# Case study: a nanobody against a Streptomyces carbohydrate-binding protein

The target is a carbohydrate-binding protein from an unclassified Streptomyces, and the binder is a nanobody. Residues are numbered sequentially along each chain as shown.

Target sequence: MRLYADGPDAAGTLQAELATDVLGTTRGDAATGLLGSGDRFGFRRVQFGAGADRMTVRVAAPGRGVTGALQVRLDSPKGRIVGVLPVQATGGADTWQEQSAKLPHTVTGSHDVYVVAAGGARTAAVDWLTFGR

Starting nanobody, the first baseline: QVQLVESGGGLVQSGDSLRLSCTASGRDFSLLLLGWYRQAPGKRRELVADIDPDGNTYYADSVKGRFTISRDNTKDTVYLQMNSLKPEDTAVYYCNAIDLWKQKDYWGKGTQVTVSS

Modelled complex:
């Protein structure tokens, strides 16, 4: 039996507009606004189960080249970094792509998950993310 | 390119302490995710502890409360303080460094730790 406090499955789609901890702008019910350095969103008690070693993020990033990074941190907004996605520009704030990064160590169990923008003033807007193998 | 050199392994008795050191060269040490893995004969290499650029740590359940990872960015060195050692801790211990932006990892050659009863 699951505990009532359990959160979403990491292998499912974690919709950014449904995040429970947000610092920065959200774009209604579809996606965040463009996240700058220090902006974040998070989910409580994400269930990683037997493990995830990859993440995929659906992003829109205007500009050129690498626009910044999305750090995935556990258990607090300044918590342990378990993954980093260097975001490639997608050609516009409404041009969406899935971009992926490896998690250097398999993440297991239950964790609060925070996605924190770093290294750019306009890193990306985020629709969703998912974790897998 | 990063090169990693471990030191501090050896033969000790159950209950003893050892401190492993790993010195890195070649890249900005302060930006790396640093860790210690171990591999006992016939077993898979397993993560023992790691420490990120912000100083956040992770420990495997089997070593929590007994082992402490730390980093000294001025000496480009990561340490593993191993207290209350048990025969089960016997393994080759490997230093690991990960450049998260480039998605590259680097490994030392390992240092043997043997804990007798």
């Amino acid at each position: 039996m699951r505990l009532y406090a359990d959160g979403p499955d990491a292998a499912g789609t974690l919709q950014a507009e449904l995040a429970t901890d947000v610092l920065g702008t959200t774009r209604g019910d579809a996606a965040t606004g463009l996240l700058g350095s220090g902006d974040r969103f998070g989910f409580r008690r994400v269930q990683f189960g037997a493990g995830a070693d990859r993440m995929t993020v659906r992003v829109a990033a205007p500009g050129r080249g690498v626009t910044g990074a999305l750090q995935v941190r556990l258990d607090s907004p300044k918590g342990r970094i378990v993954g980093v996605l260097p975001v490639q520009a997608t050609g516009g704030a409404d041009t969406w792509q899935e971009q992926s990064a490896k998690l250097p160590h398999t993440v297991t169990g239950s964790h609060d998950v925070y996605v924190v923008a770093a290294g750019g003033a306009r890193t990306a807007a985020v629709d969703w993310l998912t974790f897998g193998r | 390119q990063v090169q990693l050199v471990e030191s501090g392994g050896g033969l000790v008795q159950s209950g003893d302490s050892l401190r492993l050191s790993c010195t890195a060269s070649g890249r900005d040490f302060s930006l790396l995710l640093l860790g210690w893995y171990r591999q006992a004969p016939g077993k898979r290499r397993e993560l023992v502890a790691d420490i990120d650029p912000d100083g956040n740590t992770y420990y495997a359940d089997s070593v929590k409360g007994r082992f402490t990872i730390s980093r000294d960015n001025t000496k480009d060195t990561v340490y593993l303080q191993m207290n209350s050692l048990k025969p089960e801790d016997t393994a080759v211990y490997y230093c690991n460094a990960i450049d998260l932006w480039k998605q590259k990892d680097y490994w030392g050659k390992g240092t043997q730790v043997t804990v007798s009863s």

Every structure and every verdict on binding below was computed; none was measured in the laboratory.

1. The first mutant carried one mutation, D105L, late in CDR3. It was far inferior to the baseline by the score, so D105 was kept. In the baseline, D105 made no steady contact with the target. The mutation exchanged a negatively charged side chain for a greasy one, and the model could no longer place the nanobody with confidence. Because the old residue touched nothing, its contacts do not explain so large a predicted loss.

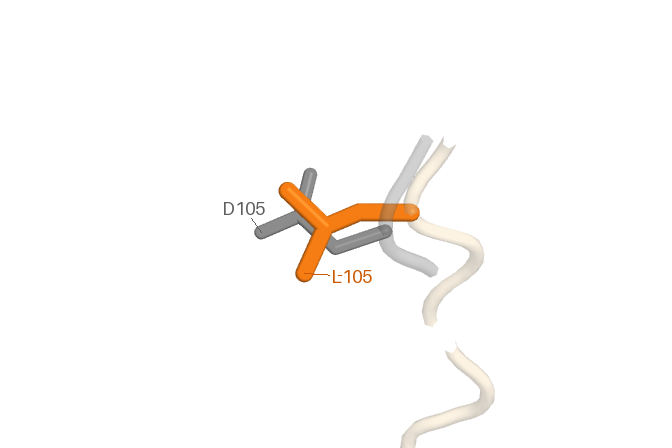
The D105L mutation in close-up, with the old side chain in gray and the new one in orange; no target residue, which would be blue, is close enough to be drawn. These views use one predicted model apiece and draw its polar contacts as dashes; the description keeps to bonds found in a majority of the models.

2. P53F, in CDR2, was predicted to be tolerated: computed binding was about the same, and the baseline kept P53. The proline had no steady partner on the target, whereas the phenylalanine packed against target I81, a strand residue. An aromatic ring can add nonpolar contact beside isoleucine, but here the extra contact apparently brought no clear net gain.

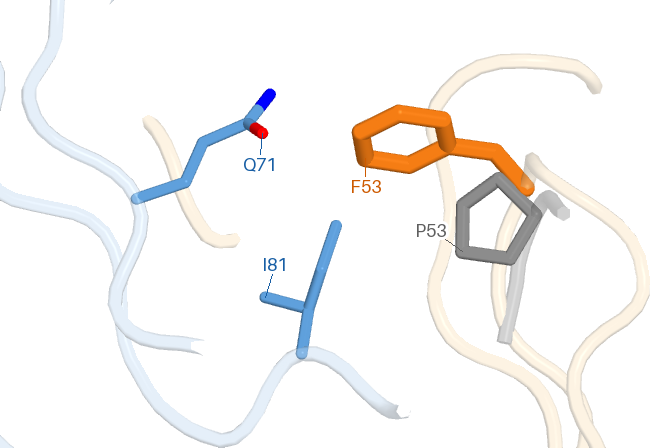
The P53F mutation beside target residues Q71 and I81.

3. The next mutant joined two CDR2 mutations, D52Y and Y58H, and was predicted to be severely damaging; neither was carried forward. In the baseline, the D52 side chain hydrogen-bonded to the backbone of target I81, and Y58 lay against target R80. With both residues changed, no reliable placement remained. Losing the acidic group at 52 may have contributed, but the pair was tested together, so the harm cannot be assigned to either mutation.

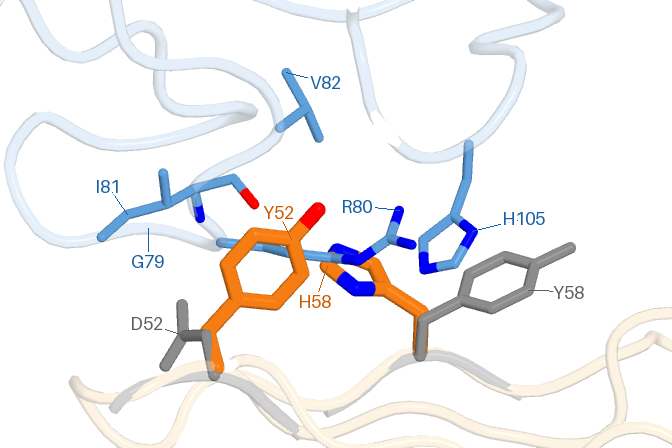
D52Y and Y58H, with the mutant laid onto the baseline's pose, near target residues G79, R80, I81, V82 and H105.

4. I98V, in CDR3, was superior by the score, and V98 entered the baseline. Both the isoleucine and the slightly smaller valine packed on target P104, a loop residue, so the direct contact was conserved. The differences appeared around it: binder L33 and D50 now packed on target H105, and N96 formed a hydrogen bond to that same histidine. The trimmed side chain may have let the nanobody settle closer to H105, though this is only an inference.

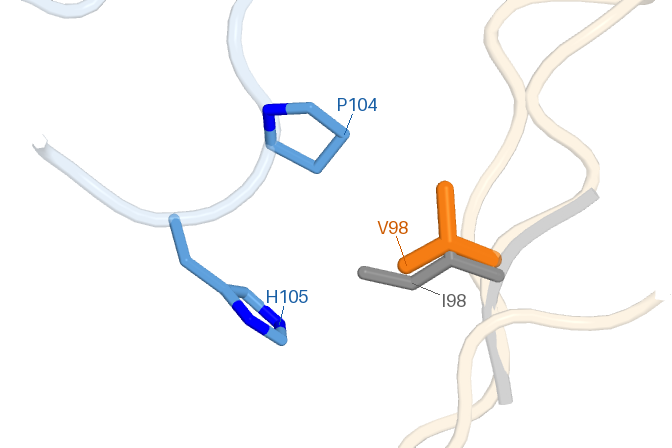
The I98V mutation beside target residues P104 and H105.

5. N96Y and Q103Y, both in CDR3, were expected to hurt binding badly when combined, and the baseline stayed unchanged. N96 had been hydrogen-bonded to target H105. Q103 had packed on target A101, while its side chain hydrogen-bonded to the backbone of K102. The double mutant lost its dependable pose. Two bulky tyrosines in place of smaller polar residues may have been hard to fit, but the test does not show which one mattered more.

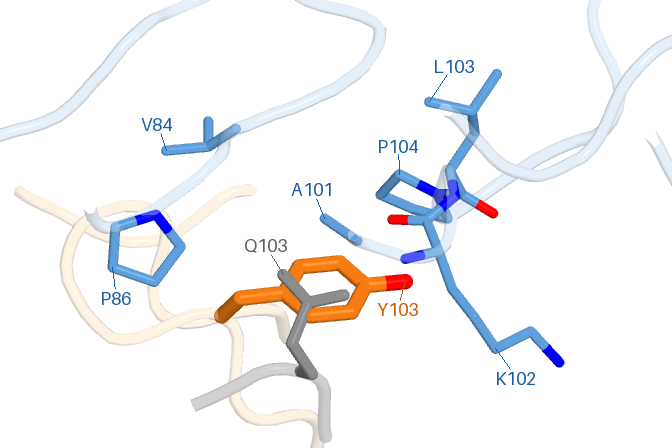
The Q103Y mutation near target residues V84, P86, A101, K102, L103 and P104.

6. Three neighboring CDR2 mutations, P53L, D54G and N56Q, gave a mutant whose computed binding went down sharply, and all three were dropped. P53 had made only slight contact with target I81. D54 had formed a salt bridge with target R73, and the N56 side chain had hydrogen-bonded to the backbone of K78 and G79 while packing on G79 and R80. Glycine has no charged group with which to pair with R73, a plausible part of the loss, although the three mutations were never separated here.

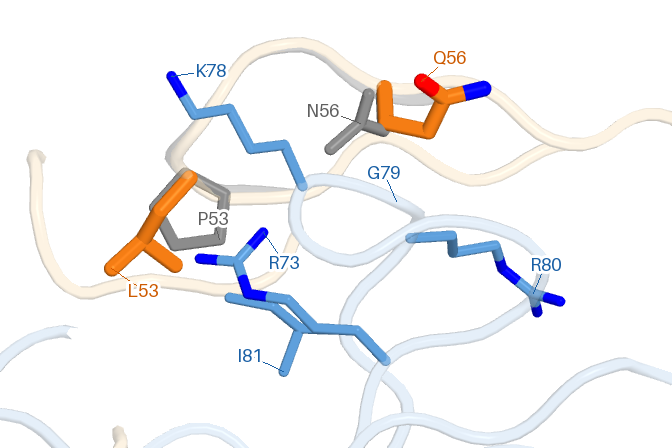
N56Q and P53L, with the mutant laid onto the baseline's pose, near target residues R73, K78, G79, R80 and I81.

7. The mutant with D52G and N56L in CDR2 and L100Y in CDR3 was far inferior by the score, so the baseline stood. D52 had both packed on target I81 and hydrogen-bonded to its backbone; N56 had held the backbone of K78 and G79; L100 had packed on V84 and P104. No trustworthy pose survived. Glycine and leucine cannot supply the side-chain hydrogen bonds of the residues they replaced, which may have weakened the CDR2 contacts. The part played by L100Y remains unknown.

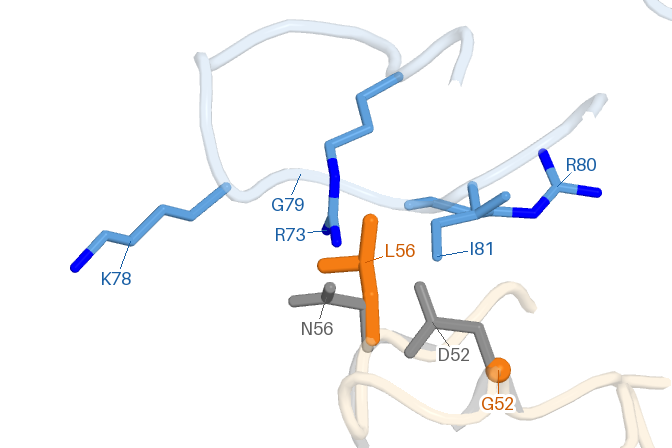
N56L and D52G, with the mutant laid onto the baseline's pose, near target residues R73, K78, G79, R80 and I81.

8. L33P in CDR1, combined with D52E and N56Y in CDR2, was predicted to be highly damaging, and none of the three was retained. The baseline's L33 packed on target H105, D52 engaged I81, and N56 engaged the K78–G79 backbone and packed on R80. The modelled complex lost its firm placement. D52E preserved the negative charge but lengthened the side chain, so charge alone was evidently not enough to rescue this combination.

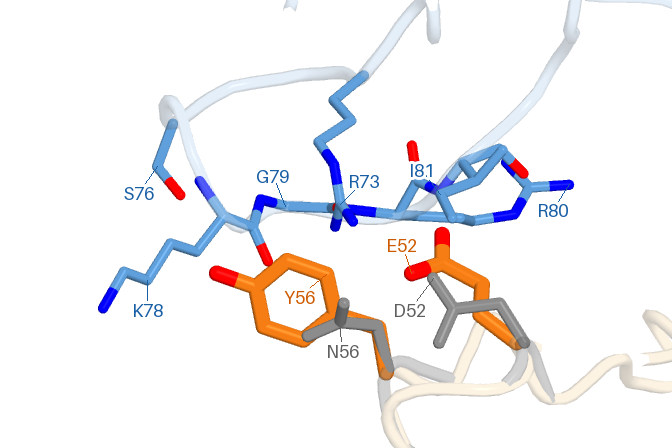
N56Y and D52E, with the mutant laid onto the baseline's pose, near target residues R73, S76, K78, G79, R80 and I81.

9. L33R in CDR1 and L100I in CDR3 together were expected to hurt greatly, and both leucines stayed in the baseline. L33 had packed on target H105, and L100 on V84 and P104. After the mutations, the binding pose was no longer predicted with confidence. Arginine brings a positive charge to a position where a nonpolar side chain had packed, while isoleucine stays nonpolar and similar in size. That makes L33R the likelier culprit, but does not prove it.

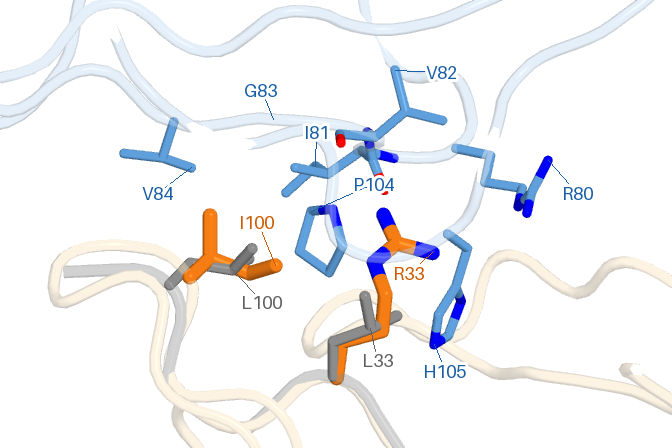
L100I and L33R, with the mutant laid onto the baseline's pose, near target residues R80, I81, V82, G83, V84, P104 and H105.

10. D50W in CDR2 with Q103F in CDR3 sent computed binding down by a large margin; the baseline was unchanged. D50 had formed a salt bridge with target R80 and a hydrogen bond to H105. Q103 had packed on A101 and hydrogen-bonded to the backbone of K102. The model found no secure arrangement for the double mutant. Tryptophan cannot replace the negative charge facing R80, which may explain part of the loss, with Q103F an unseparated second change.

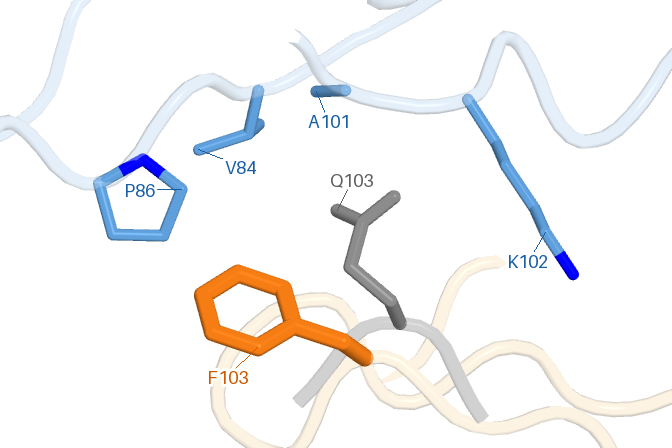
The Q103F mutation, with the mutant laid onto the baseline's pose, near target residues V84, P86, A101 and K102.

11. N56Q and Y58M, both in CDR2, made a mutant far inferior by the score, and neither was adopted. N56 had bound the backbone of target K78 and G79 through its side chain, and Y58 had packed on R80. Confidence in the pose disappeared. Glutamine keeps the amide but is longer, while methionine lacks the aromatic ring that had rested on R80; either difference could have contributed.

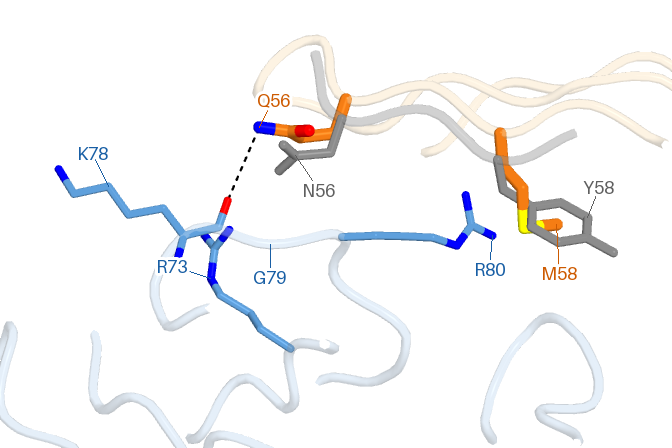
N56Q and Y58M near target residues R73, K78, G79 and R80.

12. L100F and K104E, both in CDR3, were predicted to be advantageous as a pair, and both joined the baseline. L100 had packed on target V84 and P104. F100 kept those neighbors and also reached I81, V82 and G83, extending along the strand. The larger aromatic side chain probably covered more nonpolar surface. Position 104 had no steady target contact before or after its charge was reversed, so any share it had in the gain is not visible in the contacts.

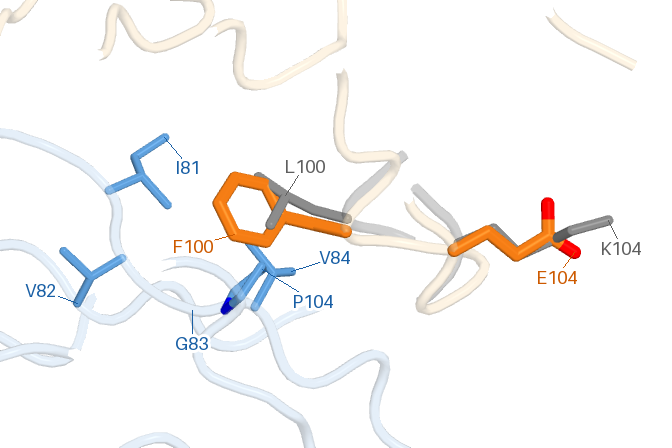
L100F and K104E near target residues I81, V82, G83, V84 and P104.

13. D28I, in CDR1, was superior by the score, and I28 was carried forward. Neither the aspartate nor the isoleucine made a steady contact with the target. The mutation replaced a charged side chain with a nonpolar one, but the interface contacts offer no explanation for the predicted improvement.

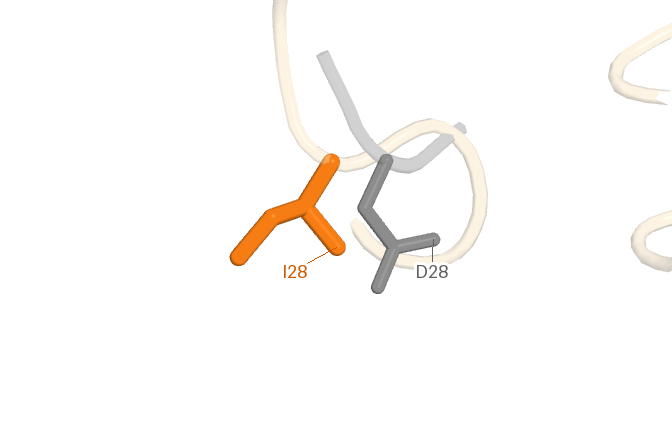
The D28I mutation, with no target residue close enough to be drawn.

14. P53F was tried again, now alongside V98, F100, E104 and I28. This time it was predicted to be strongly damaging, and P53 remained in the baseline. Proline had only grazed target I81, while phenylalanine packed on it, much as in the earlier test. The local contact therefore looked favorable even as the overall verdict fell, and the contacts do not account for the drop.

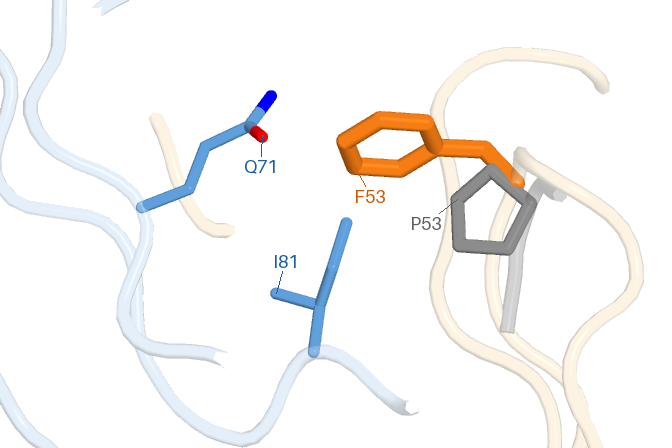
The P53F mutation in the updated baseline, beside target residues Q71 and I81.

15. L33Q in CDR1, N56D in CDR2 and F100V in CDR3 were combined, and the mutant was expected to bind far less well; all three were rejected. L33 had packed on target H105, N56 had held the K78–G79 backbone, and F100 had spread over I81 through V84 and P104. No convincing pose was recovered. Valine is much smaller than phenylalanine and probably could not cover the same surface, though the other two mutations may also have contributed.

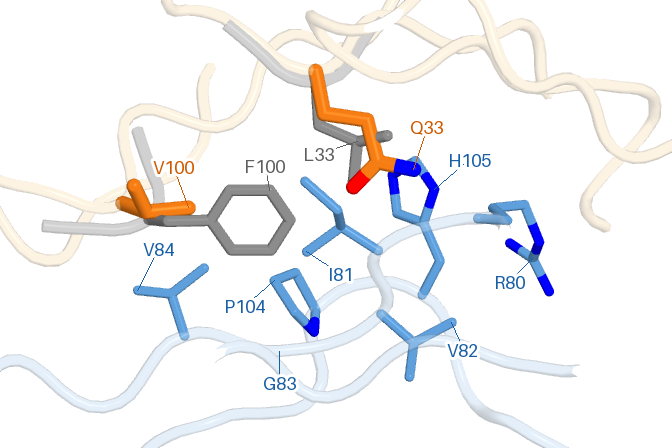
F100V and L33Q, with the mutant laid onto the baseline's pose, near target residues R80, I81, V82, G83, V84, P104 and H105.

16. P53F in CDR2 was joined by D99N and D105L in CDR3. The triple mutant was superior by the score, and all three mutations entered the baseline. F53 packed on target I81, L105 packed on P104 and H105, and N99, like D99, had no steady contact. The nanobody also shifted: L33 moved from H105 to I81, L47 from H105 to R80, and Y37 gained a hydrogen bond to H105 while D50 lost its own. The new nonpolar contacts may have favored this altered pose, but the gain belongs to the combination.

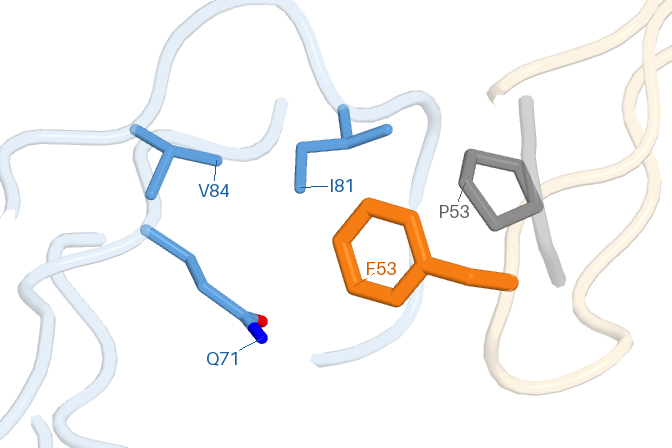
The P53F mutation in the triple mutant, near target residues Q71, I81 and V84.

This last mutant was the overall best, and its computed binding was far better than that of the starting nanobody. It carries D28I, P53F, I98V, D99N, L100F, K104E and D105L.

Final nanobody: QVQLVESGGGLVQSGDSLRLSCTASGRIFSLLLLGWYRQAPGKRRELVADIDFDGNTYYADSVKGRFTISRDNTKDTVYLQMNSLKPEDTAVYYCNAVNFWKQELYWGKGTQVTVSS

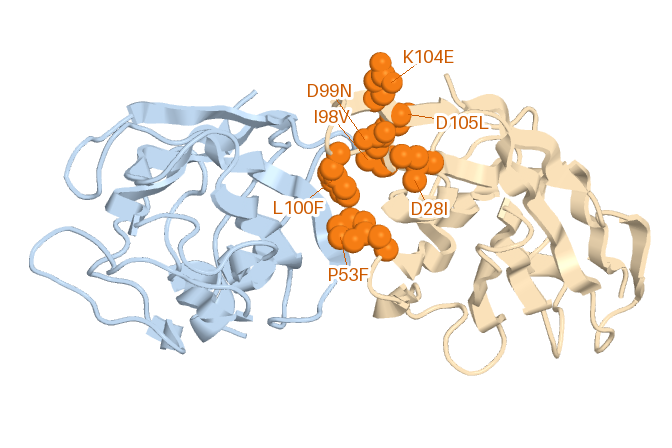
The whole final complex, with the target in pale blue, the nanobody in pale orange and the side chains that differ from the start shown as orange spheres.

What the predictions favor is a binder that joins a nonpolar CDR3 to an acidic and polar CDR2. At position 100, a large aromatic side chain suits the target's I81–V84 strand and P104; phenylalanine did well alongside K104E, while tyrosine, isoleucine and valine appeared only in failed combinations. At 98, compact valine is favored against P104. Position 33 seems to want a nonpolar leucine, since mutants with proline, arginine or glutamine there all fared badly, though always with other changes.

In CDR2, acidic residues at 50 and 54 suit target R80 and R73. Aspartate at 52 is also worth keeping: it pairs with R73 in the final model, and no replacement succeeded. Asparagine at 56 and tyrosine at 58 are best left alone, as is the polar pair N96 and Q103, which meets H105 and the K102 backbone. These cautions rest on combined mutations, so they are guides rather than proofs.

Positions 53 and 105 depend on context. Phenylalanine at 53 was neutral, then harmful, then part of a gain; leucine at 105 was harmful alone but part of that same gain. Such nonpolar additions are best tested together and in the current baseline. The predictions advise against removing the acidic groups that face the arginines, and against judging a mutation by its local contact alone.